Student: The target is a DUF86 domain-containing protein: MNDRDLTILKKMIRYADEIEWTIEKMNLDFEMFESDFIAKNAIAMCILQIGELVGKLTEETKKKYNKMPWKDIRSIRNIAAHNYGELDNEVLWETVTDDIPKLKDYCENILSENNN

The starting antibody Fv is: VH: EVQLLESGGGLVQPGGSLRLSCAASGFTVSDYSMSWVRQAPGKGLEWVSSIKILRGLTYYADSVKGRFTISRDNSKNTLYLQMNSLRAEDTAVYYCARRKLFFYSDEDDFEVWGQGTTVTVSS VL: QAVLTQPASLSASPGASASLTCTLRSGINVENSLIYWYQQKPGSPPQYLLRYLSDSDKQQGSGVPSRFSGSKDASANAGILLISGLQSEDEADYYCMILHSGGEVFGGGTKLTVL

Tutor: Every structure and binding outcome here is a computational prediction, and none comes from an assay.

Student: Numbering each chain sequentially, with HC for the binder's heavy chain and LC for its light chain, what does HC L54T do?

Tutor: It is expected to reduce affinity. In CDR-H2, leucine rests against target E20, I23, T97 and P101. Threonine adds hydrogen bonds to the backbone of target V96 and T97 but no longer reaches E20 or P101. The new bonds apparently cannot repay the lost nonpolar coverage, so leucine stays.

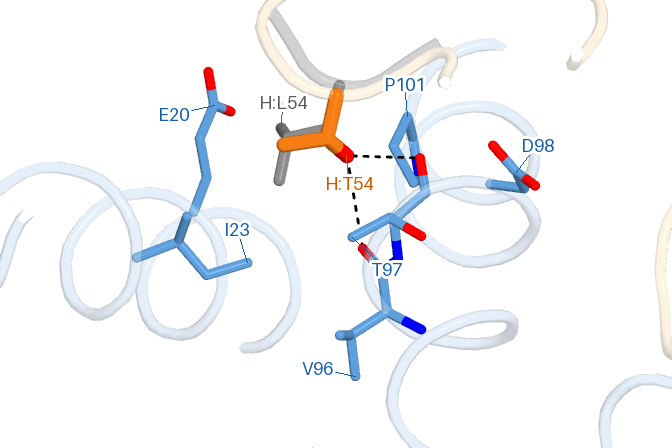
HC L54T near target E20, I23, T97 and P101, with the old side chain gray, the new one orange and target residues blue. In every panel, a dashed line is a polar contact in that particular model; the text follows the consensus of the predictions, so the two can differ.

Student: What about LC H100R, in CDR-L3?

Tutor: Predicted binding is essentially unchanged. Histidine and arginine both merely graze target E90, so the added positive charge finds no firm partner. The working design keeps histidine.

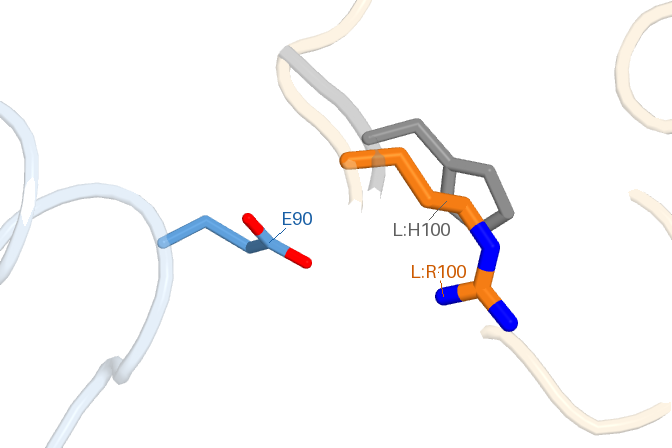
LC H100R beside target E90.

Student: How does HC D106S, in CDR-H3, fare?

Tutor: It is computed to be favorable and enters the working design. Aspartate only brushes target K67, and serine makes no lasting contact, although HC Y104 now leans on target D99. Removing a negative charge near a largely acidic surface may help, but the position's own contacts explain little.

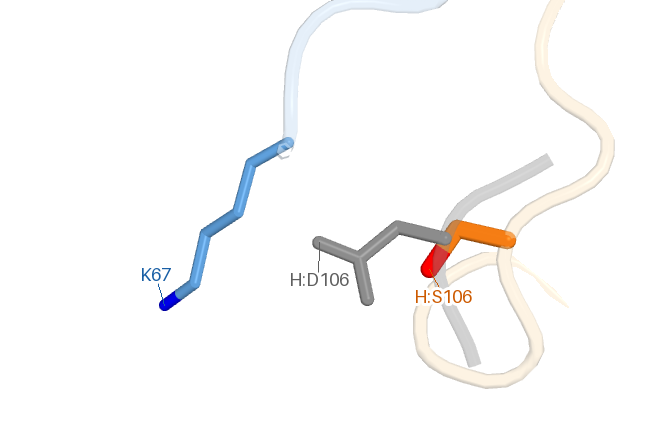
HC D106S beside target K67.

Student: What happens with HC I53D and HC Y104V together?

Tutor: Predicted binding is greatly reduced, and the variant has no reliable docked position. In the working design, HC I53 lies against target D98 and P101, while HC Y104 meets target P69, D99 and K102. Aspartate could be repelled by D98, and valine lacks tyrosine's reach, but this pair cannot separate those effects. Neither change is kept.

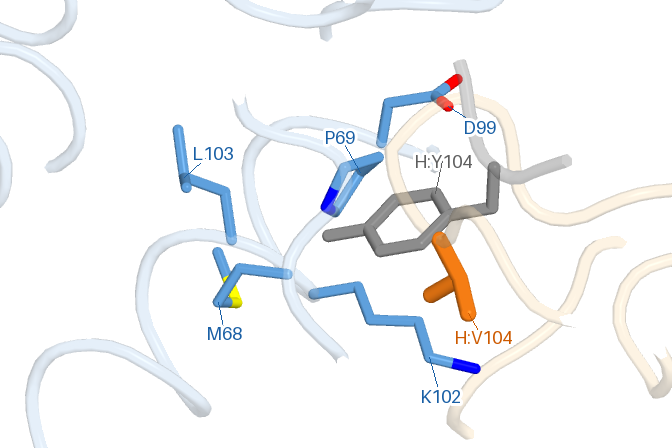
HC Y104V, with the variant laid onto the earlier design's pose, near target P69, D99, K102 and L103.

Student: And HC I53Q alone?

Tutor: It is expected to reduce affinity sharply. Again the placement is too uncertain to describe new contacts. Since glutamine is neutral, a loss here does not require charge repulsion. Isoleucine's branched, nonpolar side chain probably suits the surface at target D98 and P101, and it stays.

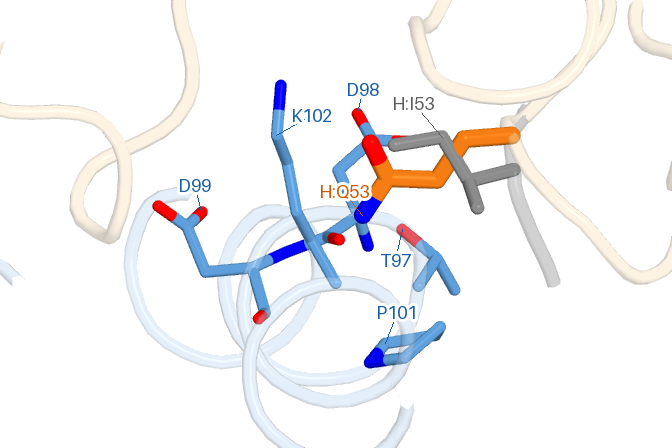
HC I53Q, with the variant laid onto the earlier design's pose, near target T97, D98 and P101.

Student: What comes of pairing HC S105Y with HC E107D?

Tutor: Predicted binding is improved, and both are carried forward. Serine hardly reaches target D72, whereas tyrosine settles against target P69, K102 and Y106 and hydrogen bonds to D99. Its CDR-H3 neighbors adjust: HC F103 gains target P69 and I73, while HC Y104 trades its packing for a backbone hydrogen bond to target D72. Neither residue at HC 107 engages the target steadily, so tyrosine is the likelier contributor, though this variant does not isolate it.

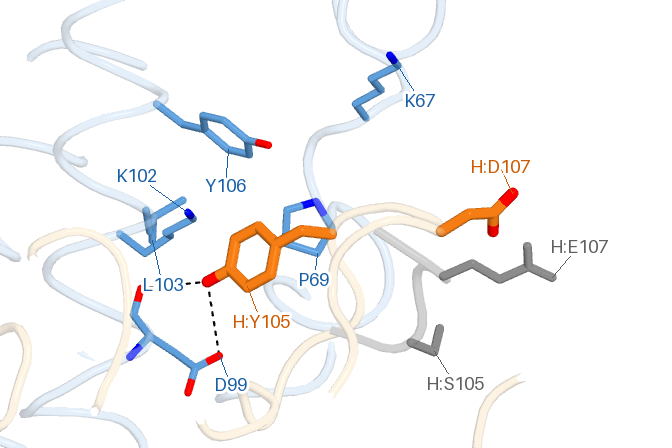
HC S105Y and HC E107D, with the old binder laid onto the new pose, near target P69, D99, K102 and Y106.

Student: What is the effect of LC G102A?

Tutor: It is computed to be unfavorable. This CDR-L3 glycine skims target F30 and E90. Alanine sits more firmly against F30, but HC Y59 loses its packing with target W93, as does HC R55 with target E20. Even a methyl group may nudge the interface out of alignment, so glycine remains.

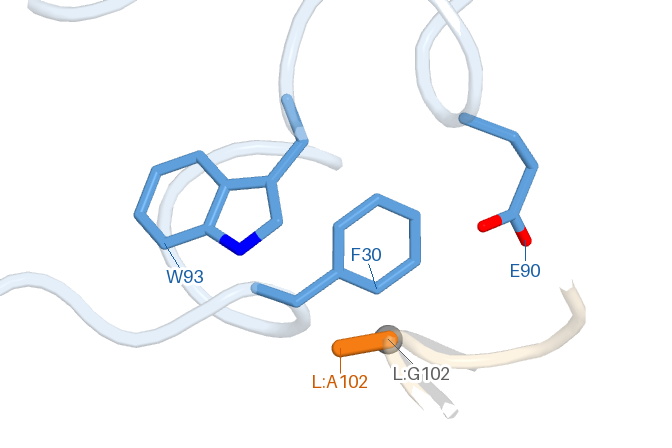
LC G102A near target F30, E90 and W93.

Student: Back in CDR-H3, how does HC Y104K do?

Tutor: It is expected to enhance affinity and joins the working design. By now tyrosine offers only a backbone hydrogen bond to target D72, which lysine preserves. A positive charge near that aspartate plausibly helps, although no salt bridge appears.

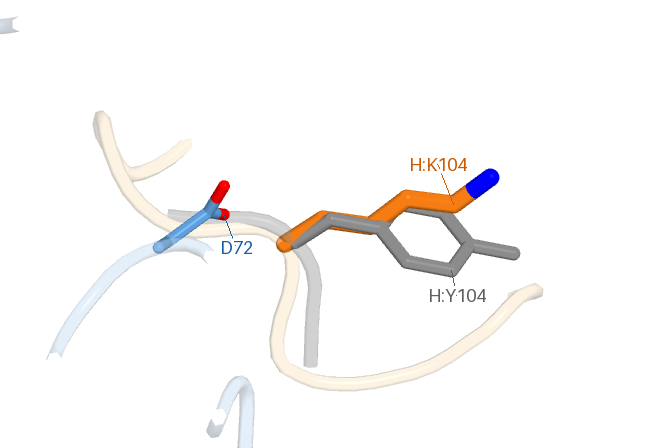
HC Y104K beside target D72.

Student: And next door, HC Y105L?

Tutor: Predicted binding is reduced by a wide margin. Leucine still touches target P69 and K102, but loses target Y106 and the hydrogen bond to the backbone of D99. Nonpolar bulk alone seems insufficient where tyrosine supplies both a broad ring and a hydroxyl. Tyrosine is retained.

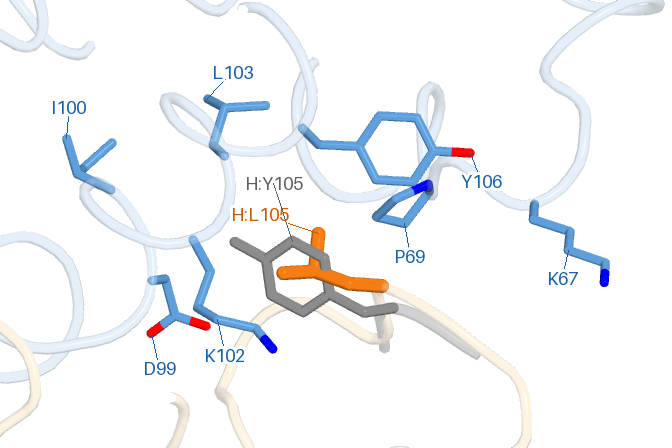
HC Y105L among target P69, D99, K102 and Y106.

Student: What do LC S33R and LC L53Q do together?

Tutor: The pair is computed to be favorable, and the working design takes both. In CDR-L1, serine lightly touches target D88, while arginine brushes both D88 and E90. In CDR-L2, neither leucine nor glutamine holds a steady contact. Loose attraction between arginine and those acids is possible, but the contacts are too faint to explain the gain or assign it to either change.

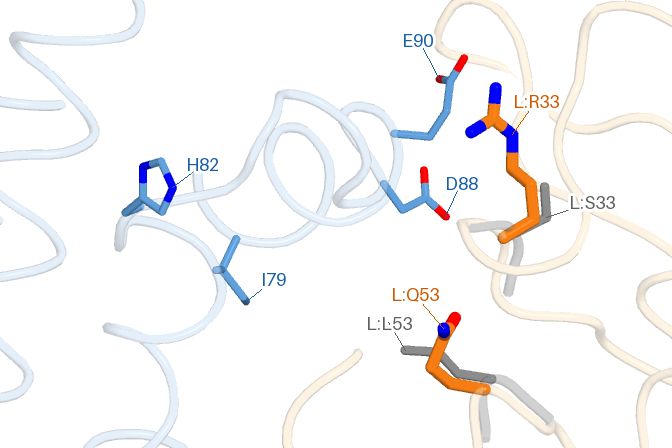
LC S33R and LC L53Q with target I79, H82, D88 and E90.

Student: How about HC L101G with LC R33K?

Tutor: They are expected to reduce affinity, and neither is adopted. The CDR-H3 leucine lies across target D98 and K102, whereas glycine only skirts target E94 and D99. At LC 33, lysine keeps a faint touch on target E90 but loses D88. Lost packing and a more flexible loop are plausible causes, though lysine may share responsibility.

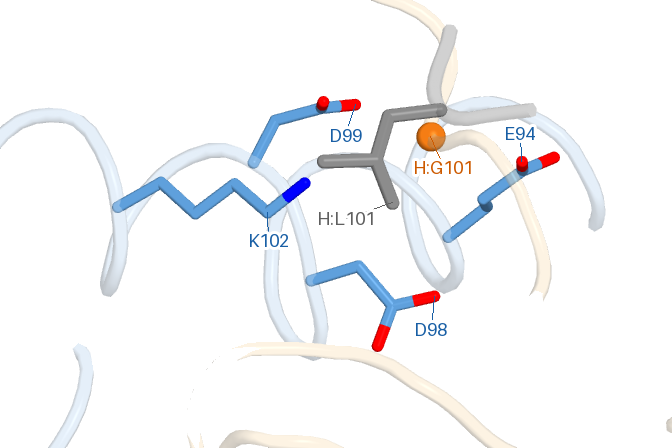
HC L101G near target E94, D98, D99 and K102.

Student: What follows from HC K52N with LC R33N?

Tutor: This variant is computed to be strongly unfavorable, with no dependable bound arrangement. In the working design, HC K52 forms salt bridges from CDR-H2 to target E94 and D98, and LC R33 lies near target D88 and E90. Asparagine is shorter and uncharged at both sites. Losing the bridges probably matters more, but neither change is tested alone. Both basic residues stay.

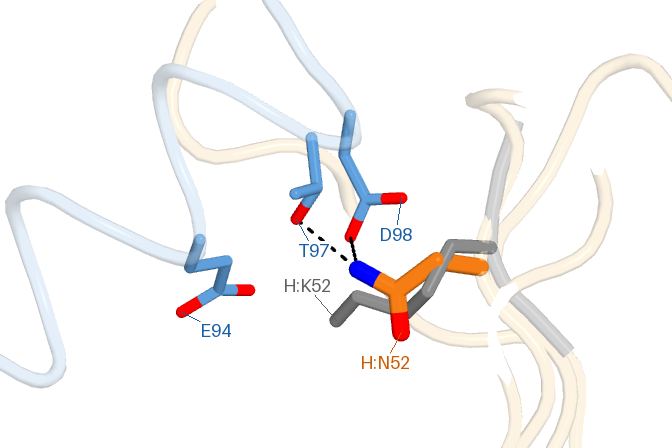
HC K52N near target E94, T97 and D98.

Student: And HC I53K with LC R33H?

Tutor: Predicted binding is reduced, so both are set aside. Lysine keeps isoleucine's contact with target P101, adds K102 and forms a salt bridge with D105, but stops packing against D98. Hydrogen bonds from HC D31 to target K102 and from HC Y105 to target D99 also disappear. Histidine grazes the same acids as arginine. The new bridge apparently fails to offset the combined losses, which may include the charge at LC 33.

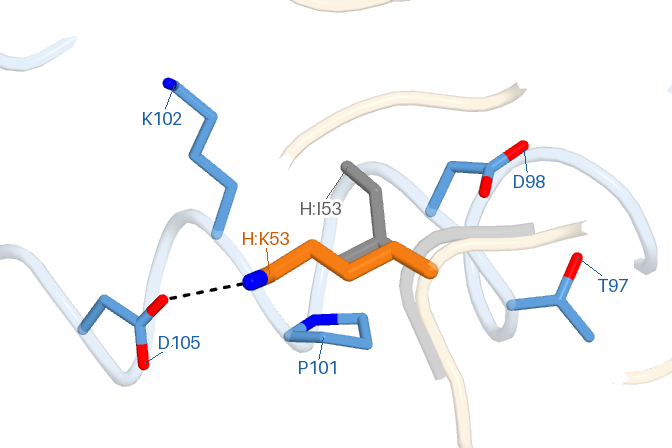
HC I53K near target D98, P101, K102 and D105.

Student: Where does HC F102R with LC N32G come out?

Tutor: It is expected to reduce affinity. Phenylalanine in CDR-H3 covers the nonpolar target residues I79 and V91. Arginine keeps V91 and the backbone hydrogen bond to target D99, but lets go of I79. In CDR-L1, glycine gives up asparagine's hydrogen bonds to target E86 and only brushes D88. Either loss could account for the outcome, and the working design stays as it is.

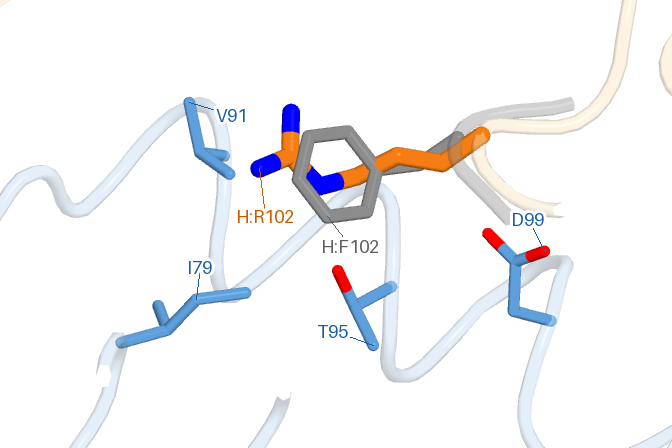
HC F102R near target I79, V91, T95 and D99.

Student: What does HC Y105R do?

Tutor: Predicted binding is greatly reduced. Arginine still rests on target P69, but loses tyrosine's hydrogen bond to D99 and its packing against K102. It also puts a positive charge close to that target lysine, so repulsion may compound the loss of the ring and hydroxyl. Tyrosine stays.

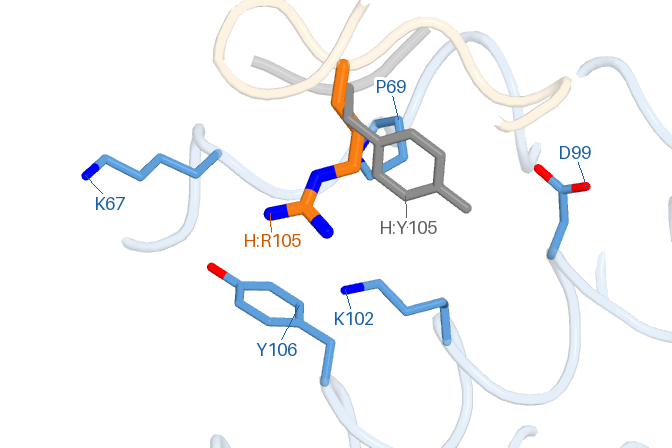
HC Y105R near target P69, D99 and K102.

Student: And HC Y59F, in CDR-H2?

Tutor: Predicted binding is about unchanged. Phenylalanine drops the hydrogen bond to target W93 but still lies against it, suggesting that this hydroxyl contributes little. With no clear gain, tyrosine is kept.

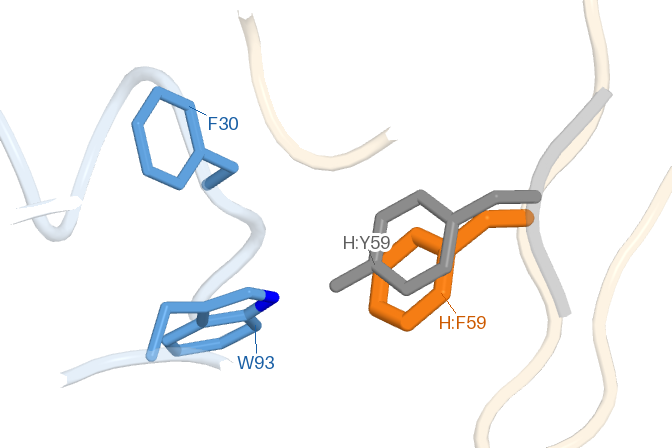
HC Y59F near target F30 and W93.

Student: Which design is best overall?

Tutor: The working design carrying HC Y104K, S105Y, D106S and E107D, with LC S33R and L53Q. Its predicted binding is greatly improved over the start, and its interface is modelled with confidence.

Its sequence is: VH: EVQLLESGGGLVQPGGSLRLSCAASGFTVSDYSMSWVRQAPGKGLEWVSSIKILRGLTYYADSVKGRFTISRDNSKNTLYLQMNSLRAEDTAVYYCARRKLFFKYSDDDFEVWGQGTTVTVSS VL: QAVLTQPASLSASPGASASLTCTLRSGINVENRLIYWYQQKPGSPPQYLLRYQSDSDKQQGSGVPSRFSGSKDASANAGILLISGLQSEDEADYYCMILHSGGEVFGGGTKLTVL

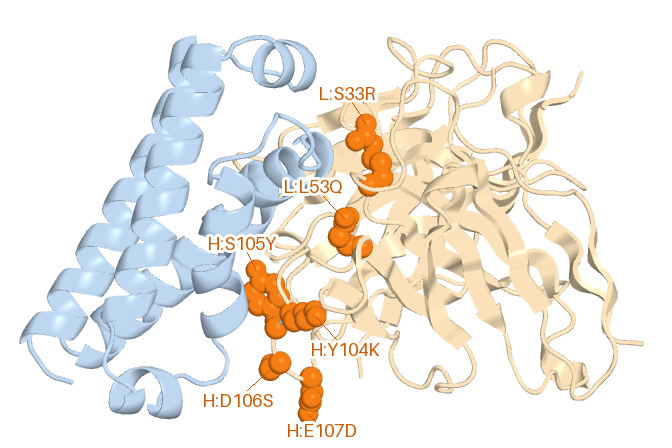
The whole final complex, with the target pale blue, the binder pale orange and side chains that differ from the start as orange spheres.

Student: What does this target want from a binder?

Tutor: The predictions favor close packing on its helices, with positive charge placed beside its acids. In CDR-H2, that means nonpolar side chains at HC I53 and L54 around target P101, and probably lysine at HC 52 to bridge target E94 and D98.

In CDR-H3, the clearest preference is tyrosine at HC 105, meeting target P69, K102 and D99. HC L101, F102 and F103 supply further hydrophobic contact, though the first two are changed only in pairs and the third is untested. Lysine is favored at HC 104 near target D72, and serine over aspartate at HC 106. On the light chain, glycine suits LC 102, while paired changes tentatively support hydrogen bonding from LC N32 and arginine at LC 33.

The predictions argue against polar replacements at HC 53 and 54, leucine or arginine at HC 105, and extra bulk at LC 102. An added hydrogen bond or salt bridge looks like a poor trade when it costs existing packing.